The binder covers a mostly helical surface of a MarR family DNA-binding transcriptional regulator from Nocardioidaceae. Hydrophobic side chains line much of this surface, with lysine, arginine and aspartate alongside them.

Target sequence: MGRQDDLDEVEALTGRVERLTADLRIDAMVASELSIQQLKVLTLAVHRSPVTAHDVAETLGVSAATVSGLVGRLVDRDLLVQEPDPRDGRARRLRATEAGQDALEEVASFHLQQSRELLERMTDEEIAALRVSMGGLERAIRETVDAQKAVRGV

The starting minibinder, 65 residues long: FKSEKDVDFFLEMFDEAERNGKTGKDVVVMFSQYIRAQEILLGKGVDLDVIIEAWRPRFKAYFRQ

Predicted starting complex, target first:
Amino acid sequence: MGRQDDLDEVEALTGRVERLTADLRIDAMVASELSIQQLKVLTLAVHRSPVTAHDVAETLGVSAATVSGLVGRLVDRDLLVQEPDPRDGRARRLRATEAGQDALEEVASFHLQQSRELLERMTDEEIAALRVSMGGLERAIRETVDAQKAVRGV
Amino acid sequence: FKSEKDVDFFLEMFDEAERNGKTGKDVVVMFSQYIRAQEILLGKGVDLDVIIEAWRPRFKAYFRQ
């Protein structure tokens, strides 16, 4: 096979590996276990605080009973707590717990990486080839950075 | 989330996903890709509005598959 066919195949494989790795990582995320409606509530509680259950119902266009159910499920997961609103003791203010904030931050900081567990499923021959290839890639990246600095006059 | 515009955009995209029968996992996939792209592009000085408008059709195409 020619070098161009190999480059095309490497690009295709890289894309497929990235997608498969992302699927594994995303399936493990707490946020992936939530319904879309639960994600909406958690998002508002983290990023629109202070927010009441009434505010959530109005924003989402759903009934108070629906919000109560969604909040209940998030509370059961320790992602959210309800508190009396200090401005109106009959209103319920929603607060994201540290775990609730972390669930959204986990999504926000996501990036692909190879895990040791995955590497241990590879053969010795595959690991040896990967080591050589990753070393070559590191060198190519450093050379590209150096070339960009030379063009910019530094 | 960096601004009110991000929260509004995500709520819009949550609605789009729900209309197309998608799951929370589907939303998390696109949200994570968007946040990574946003961090890179904001670091390069691209305005947030430009990023949102570029990604709106990508979200919609993904959810309508």

All structures and changes in binding here come from computation, not measurement. Each trial makes substitutions in the baseline, the best binder so far.

## Trial 1: positions 4 and 23

Q: Binder Glu4 forms a salt bridge with target Arg48, and binder Thr23 grazes target Ile36. With p.Glu4Trp and p.Thr23Tyr, would the complex be more or less stable?

A: Far less stable, by prediction. No reliable binding arrangement emerges, and the baseline stays. Lost charge pairing or added bulk could be responsible.

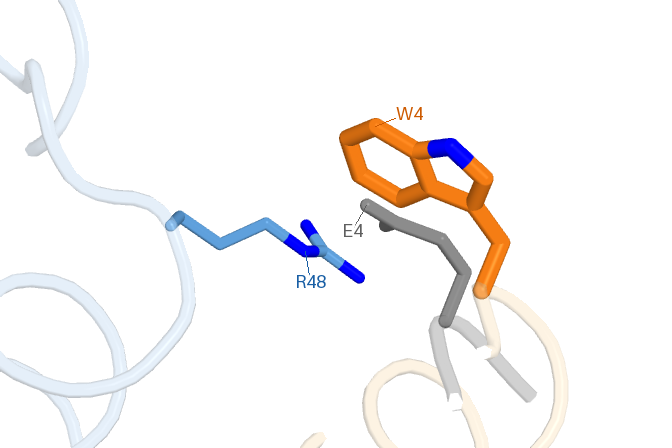
Here p.Glu4Trp is overlaid on the baseline pose near target Arg48, with the old side chain gray, the new one orange and target residues blue. Only one of the repeated predictions is pictured each time, with dashes for its possible hydrogen bonds; a bond that most other predictions lack is treated as absent in the text.

## Trial 2: positions 18 and 36

Q: Binder Glu18 rests against target Ile36 and Gln37 and pairs with Lys40, while binder Arg36 brushes target His111. With p.Glu18Tyr and p.Arg36Asn, does the binder hold the target better or worse than the baseline does?

A: Much worse in the model, which cannot place the binder with confidence. The lost salt bridge is a plausible cause, though neither substitution is tested alone.

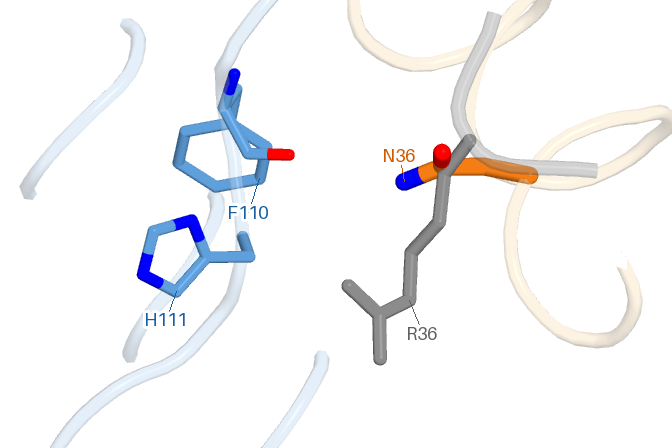
An overlay on the baseline pose shows p.Arg36Asn near target Phe110 and His111.

## Trial 3: position 27

Q: Binder Val27 sits against target Ile36. What would you expect p.Val27Trp to do to binding strength?

A: Probably weaken it greatly. The predicted placement is uncertain, perhaps because tryptophan's double ring cannot fit where valine does.

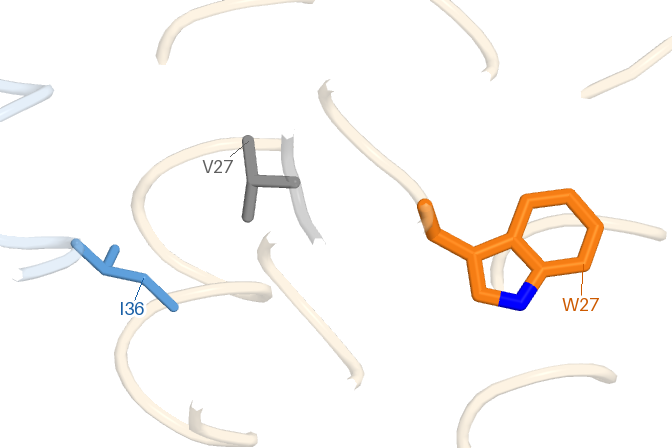
The baseline pose carries an overlay of p.Val27Trp beside target Ile36.

## Trial 4: positions 24 and 28

Q: Binder Gly24 skims target Leu34, Ile36 and Leu39, and binder Val28 nestles among target Ile26, Ala31 and Val107. Do p.Gly24Ile and p.Val28Leu leave binding intact?

A: No, predicted binding suffers badly, with no convincing complex. Isoleucine may crowd the close approach that glycine allows, although leucine's shape could also matter.

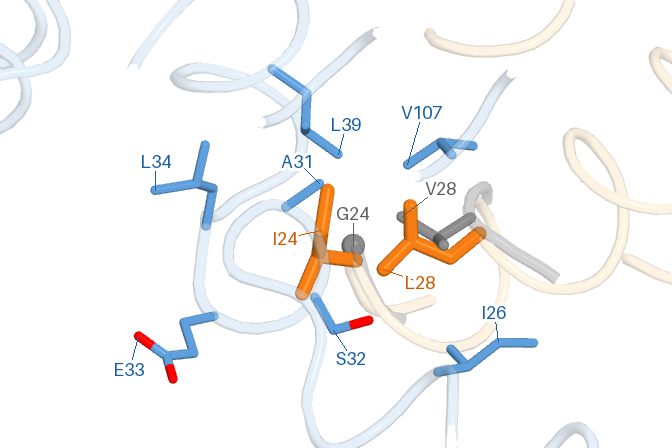
Both p.Gly24Ile and p.Val28Leu are overlaid on the baseline pose near target Ile26, Ala31, Leu34 and Val107.

## Trial 5: position 28

Q: Would p.Val28Glu, replacing the valine that meets target Ile26, Ala31 and Val107, make the complex more or less stable?

A: The prediction is far less stable, with no trustworthy contacts to inspect. Burying a charge among hydrophobic groups is the likely cost.

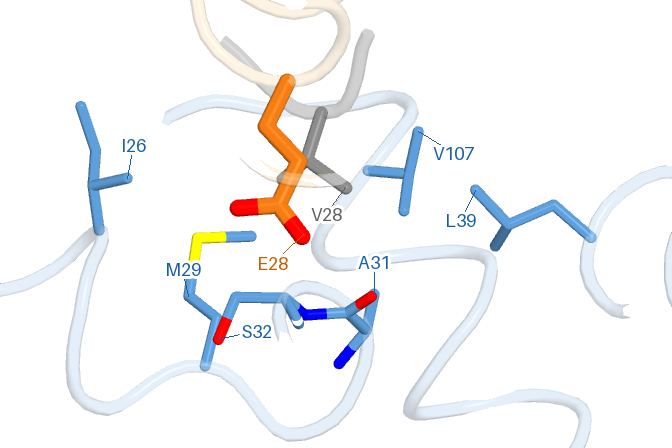
This view shows p.Val28Glu with target Ile26, Met29, Ala31 and Val107.

## Trial 6: position 29

Q: Binder Val29 touches target Ile26. Is binding better or worse with p.Val29Tyr?

A: Better, as modelled, and this becomes the baseline. Tyr29 keeps target Ile26 and reaches target Arg19, although binder Lys25 loses its contact with Ile26. The broad ring probably helps by covering more surface.

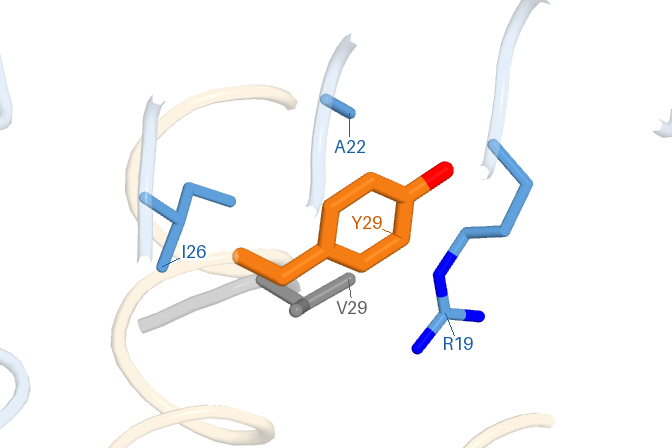
Target Arg19, Ala22 and Ile26 appear beside p.Val29Tyr.

## Trial 7: positions 1 and 29

Q: Binder Phe1 lies against target Thr43 and His47, and binder Tyr29 against target Arg19 and Ile26. What should p.Phe1Tyr and p.Tyr29Asp do to binding?

A: They are expected to weaken it sharply, leaving the binder's position unclear. Aspartate might attract target Arg19 but probably cannot replace the ring's packing. The extra hydroxyl at position 1 may contribute too.

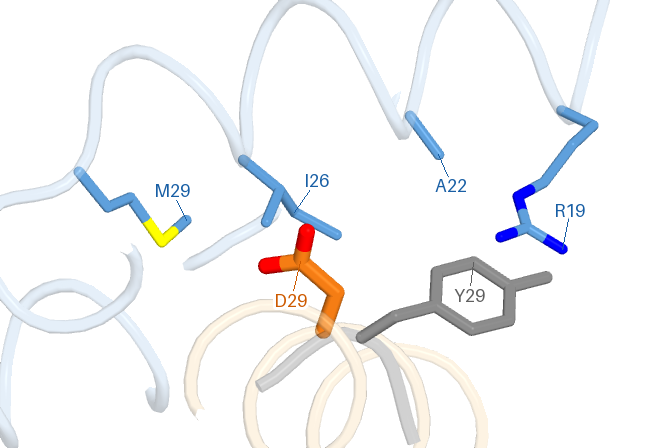
Laid onto the baseline pose, p.Tyr29Asp appears with target Arg19, Ala22 and Ile26.

## Trial 8: positions 18 and 36

Q: Binder Glu18 pairs with target Lys40, and binder Arg36 now grazes target Leu112. Does binding stay intact with p.Glu18Lys and p.Arg36Glu?

A: No, computed binding is severely impaired, without a dependable arrangement. Repulsion between the new lysine and target Lys40 is plausible, but both charges flip together.

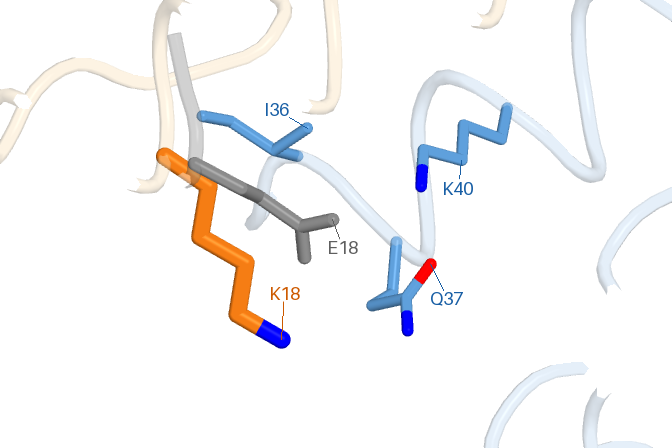
An overlay on the baseline pose shows p.Glu18Lys with target Ile36, Gln37 and Lys40.

## Trial 9: positions 24 and 39

Q: Binder Gly24 lightly touches target Leu34, Ile36 and Leu39, while binder Glu39 has no consistent target partner. Would p.Gly24Ser and p.Glu39Met make the complex more or less stable?

A: More stable, by prediction, so both join the baseline. Ser24 hydrogen bonds to the backbone of target Ser32 and Leu34, while Met39 makes no lasting target contact. Serine's small, polar side chain seems the likelier explanation, though it is not tested separately.

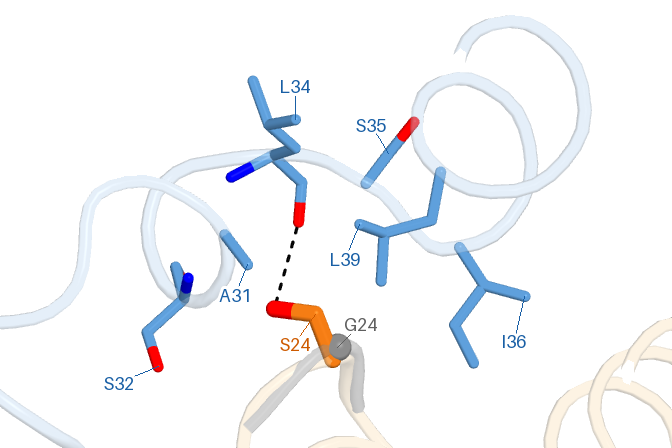
Here p.Gly24Ser is shown with target Ser32, Leu34, Ile36 and Leu39.

## Trial 10: position 24

Q: Binder Ser24 hydrogen bonds to the target backbone at Ser32 and Leu34. Does the p.Ser24Glu variant bind the target better or worse than the baseline?

A: Far worse in the model, with no credible docking. Glutamate cannot donate a hydrogen bond as serine does, and is probably too large here.

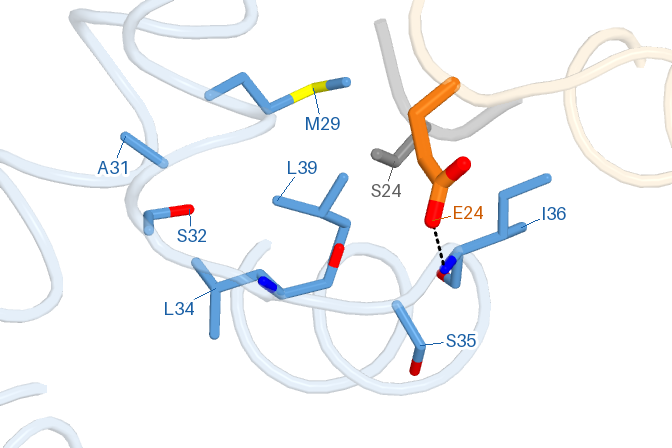
Target Ala31, Ser32, Leu34 and Ile36 are drawn around p.Ser24Glu.

## Trial 11: positions 14 and 22

Q: Binder Phe14 presses against target Ile36, Leu39 and Lys40, and binder Lys22 brushes that same isoleucine. What would you expect from p.Phe14Tyr and p.Lys22Met?

A: Probably weaker binding, the prediction says, so neither is kept. Tyr14 retains the old contacts and adds packing and a hydrogen bond with target Thr43, while Met22 remains marginal. These contacts do not explain the decline.

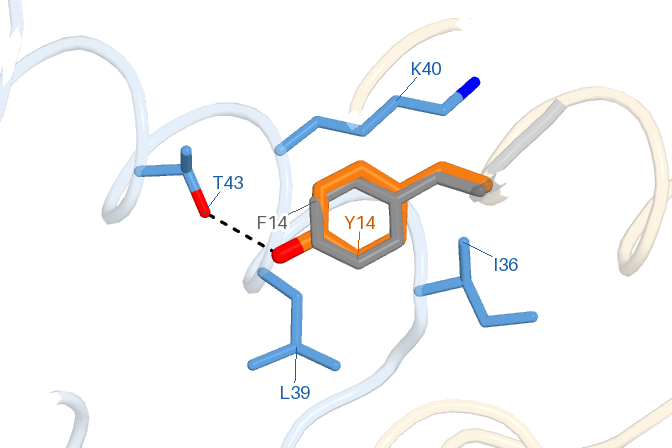
This view shows p.Phe14Tyr with target Ile36, Leu39, Lys40 and Thr43.

## Trial 12: positions 8 and 28

Q: Binder Asp8 forms a salt bridge with target Arg48, and binder Val28 meets target Ile26, Ala31 and Val107. Do p.Asp8Thr and p.Val28Arg leave binding intact?

A: No, modelled binding falls steeply, and the geometry is unreliable. The pair removes a salt bridge and probably forces a long, charged side chain into a hydrophobic patch.

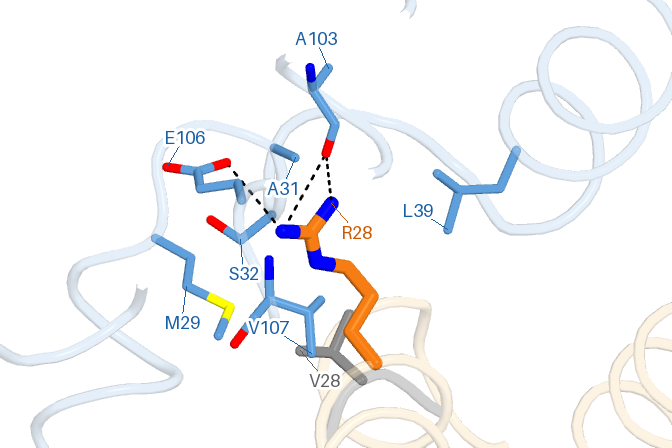
Target Met29, Ala31, Glu106 and Val107 appear with p.Val28Arg.

## Trial 13: positions 11 and 18

Q: Binder Leu11 leans on target Lys40, the charge partner of binder Glu18. With p.Leu11Tyr and p.Glu18Leu, would the complex be more or less stable?

A: Much less stable, as computed, with no clear binding mode. Target Lys40 may be both crowded by tyrosine and deprived of a partner.

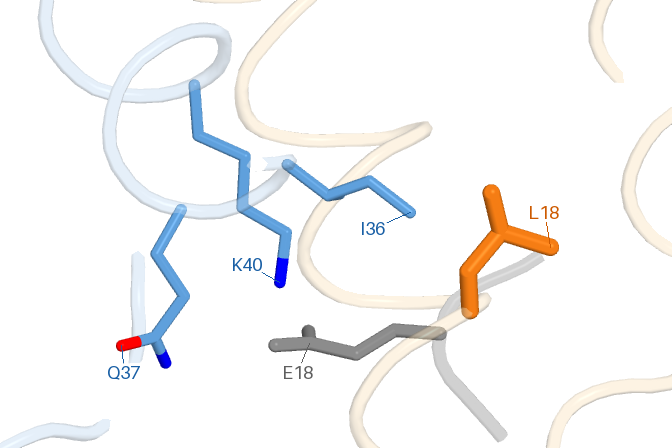
The baseline pose carries an overlay of p.Glu18Leu near target Ile36, Gln37 and Lys40.

## Trial 14: positions 24 and 62

Q: Binder Ser24 hydrogen bonds to the target backbone, and binder Tyr62 to target Arg19. Compared with the baseline, do p.Ser24Val and p.Tyr62Gln leave the binder with a better or worse grip on the target?

A: Predicted binding is far worse, and the placement doubtful. Valine lacks serine's hydroxyl and glutamine has less reach than tyrosine, so either could be responsible.

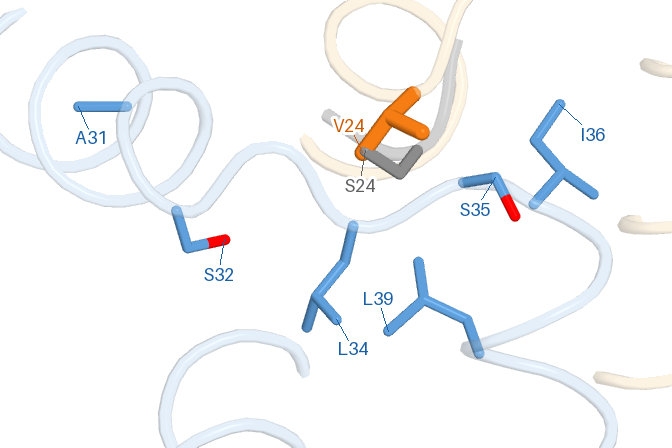
Here p.Ser24Val is shown with target Ser32, Leu34, Ile36 and Leu39.

## Trial 15: positions 14 and 28

Q: Binder Phe14 contacts target Ile36, Leu39 and Lys40, and binder Val28 contacts target Ile26, Ala31 and Val107. What should p.Phe14Leu and p.Val28Ile do to binding?

A: They are expected to strengthen it, and both enter the baseline. Each keeps its partners, and Ile28 adds target Met29 and Ser32. Elsewhere, binder Phe1 gains target Val107 and Ala108, and binder Phe10 gains target Leu39. Binder Val27 and Ile35 lose target Ile36 and Ala108, respectively. Trimming one side chain while enlarging another may let the helices settle more snugly.

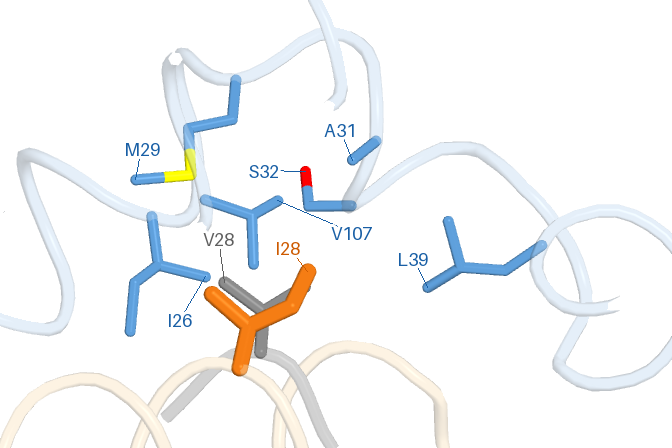
Target Ile26, Met29, Ala31, Ser32 and Val107 are drawn around p.Val28Ile.

## Trial 16: position 18

Q: Binder Glu18 touches target Ile36, hydrogen bonds to target Gln37 and pairs with target Lys40. Does p.Glu18Val leave binding intact?

A: No, predicted binding is greatly impaired, and no reliable complex forms in the model. Valine can make neither polar interaction, which suggests that glutamate's chemistry matters here.

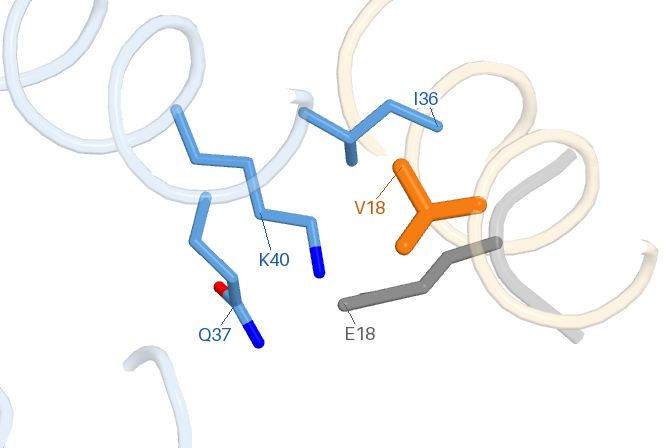
This view shows p.Glu18Val with target Ile36, Gln37 and Lys40.

## What the target wants

The best design carries p.Phe14Leu, p.Gly24Ser, p.Val28Ile, p.Val29Tyr and p.Glu39Met. It has a confidently modelled interface and is predicted to bind far better than the start.

Its sequence: FKSEKDVDFFLEMLDEAERNGKTSKDVIYMFSQYIRAQMILLGKGVDLDVIIEAWRPRFKAYFRQ

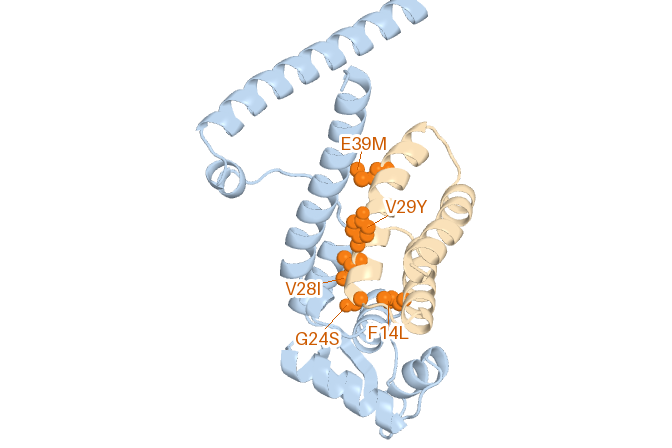
The whole final complex shows the target in pale blue and the binder in pale orange, with side chains that differ from the start as orange spheres.

The predictions favor acidic residues along the binder's first helix: Glu4 and Asp8 for target Arg48, and Asp15 and Glu18 for target Lys40. Beside them, binder Phe1, Val7, Phe10, Leu11 and Leu14 supply hydrophobic packing.

On the second helix, they favor a small hydrogen-bonding residue at 24, where serine ends up bonded to the backbone of target Leu34, and a branched hydrophobic residue such as isoleucine at 28. Both preferences rest partly on paired substitutions. Tyrosine at 29 helps by itself, covering target Arg19, Ala22 and Ile26 in the final model. Binder Lys25 and Tyr62 add polar links to target Asp27 and Arg19, respectively.

The predictions argue against replacing binder Glu18, putting a charge at 28 or tryptophan at 27, and probably against anything much larger than serine at 24.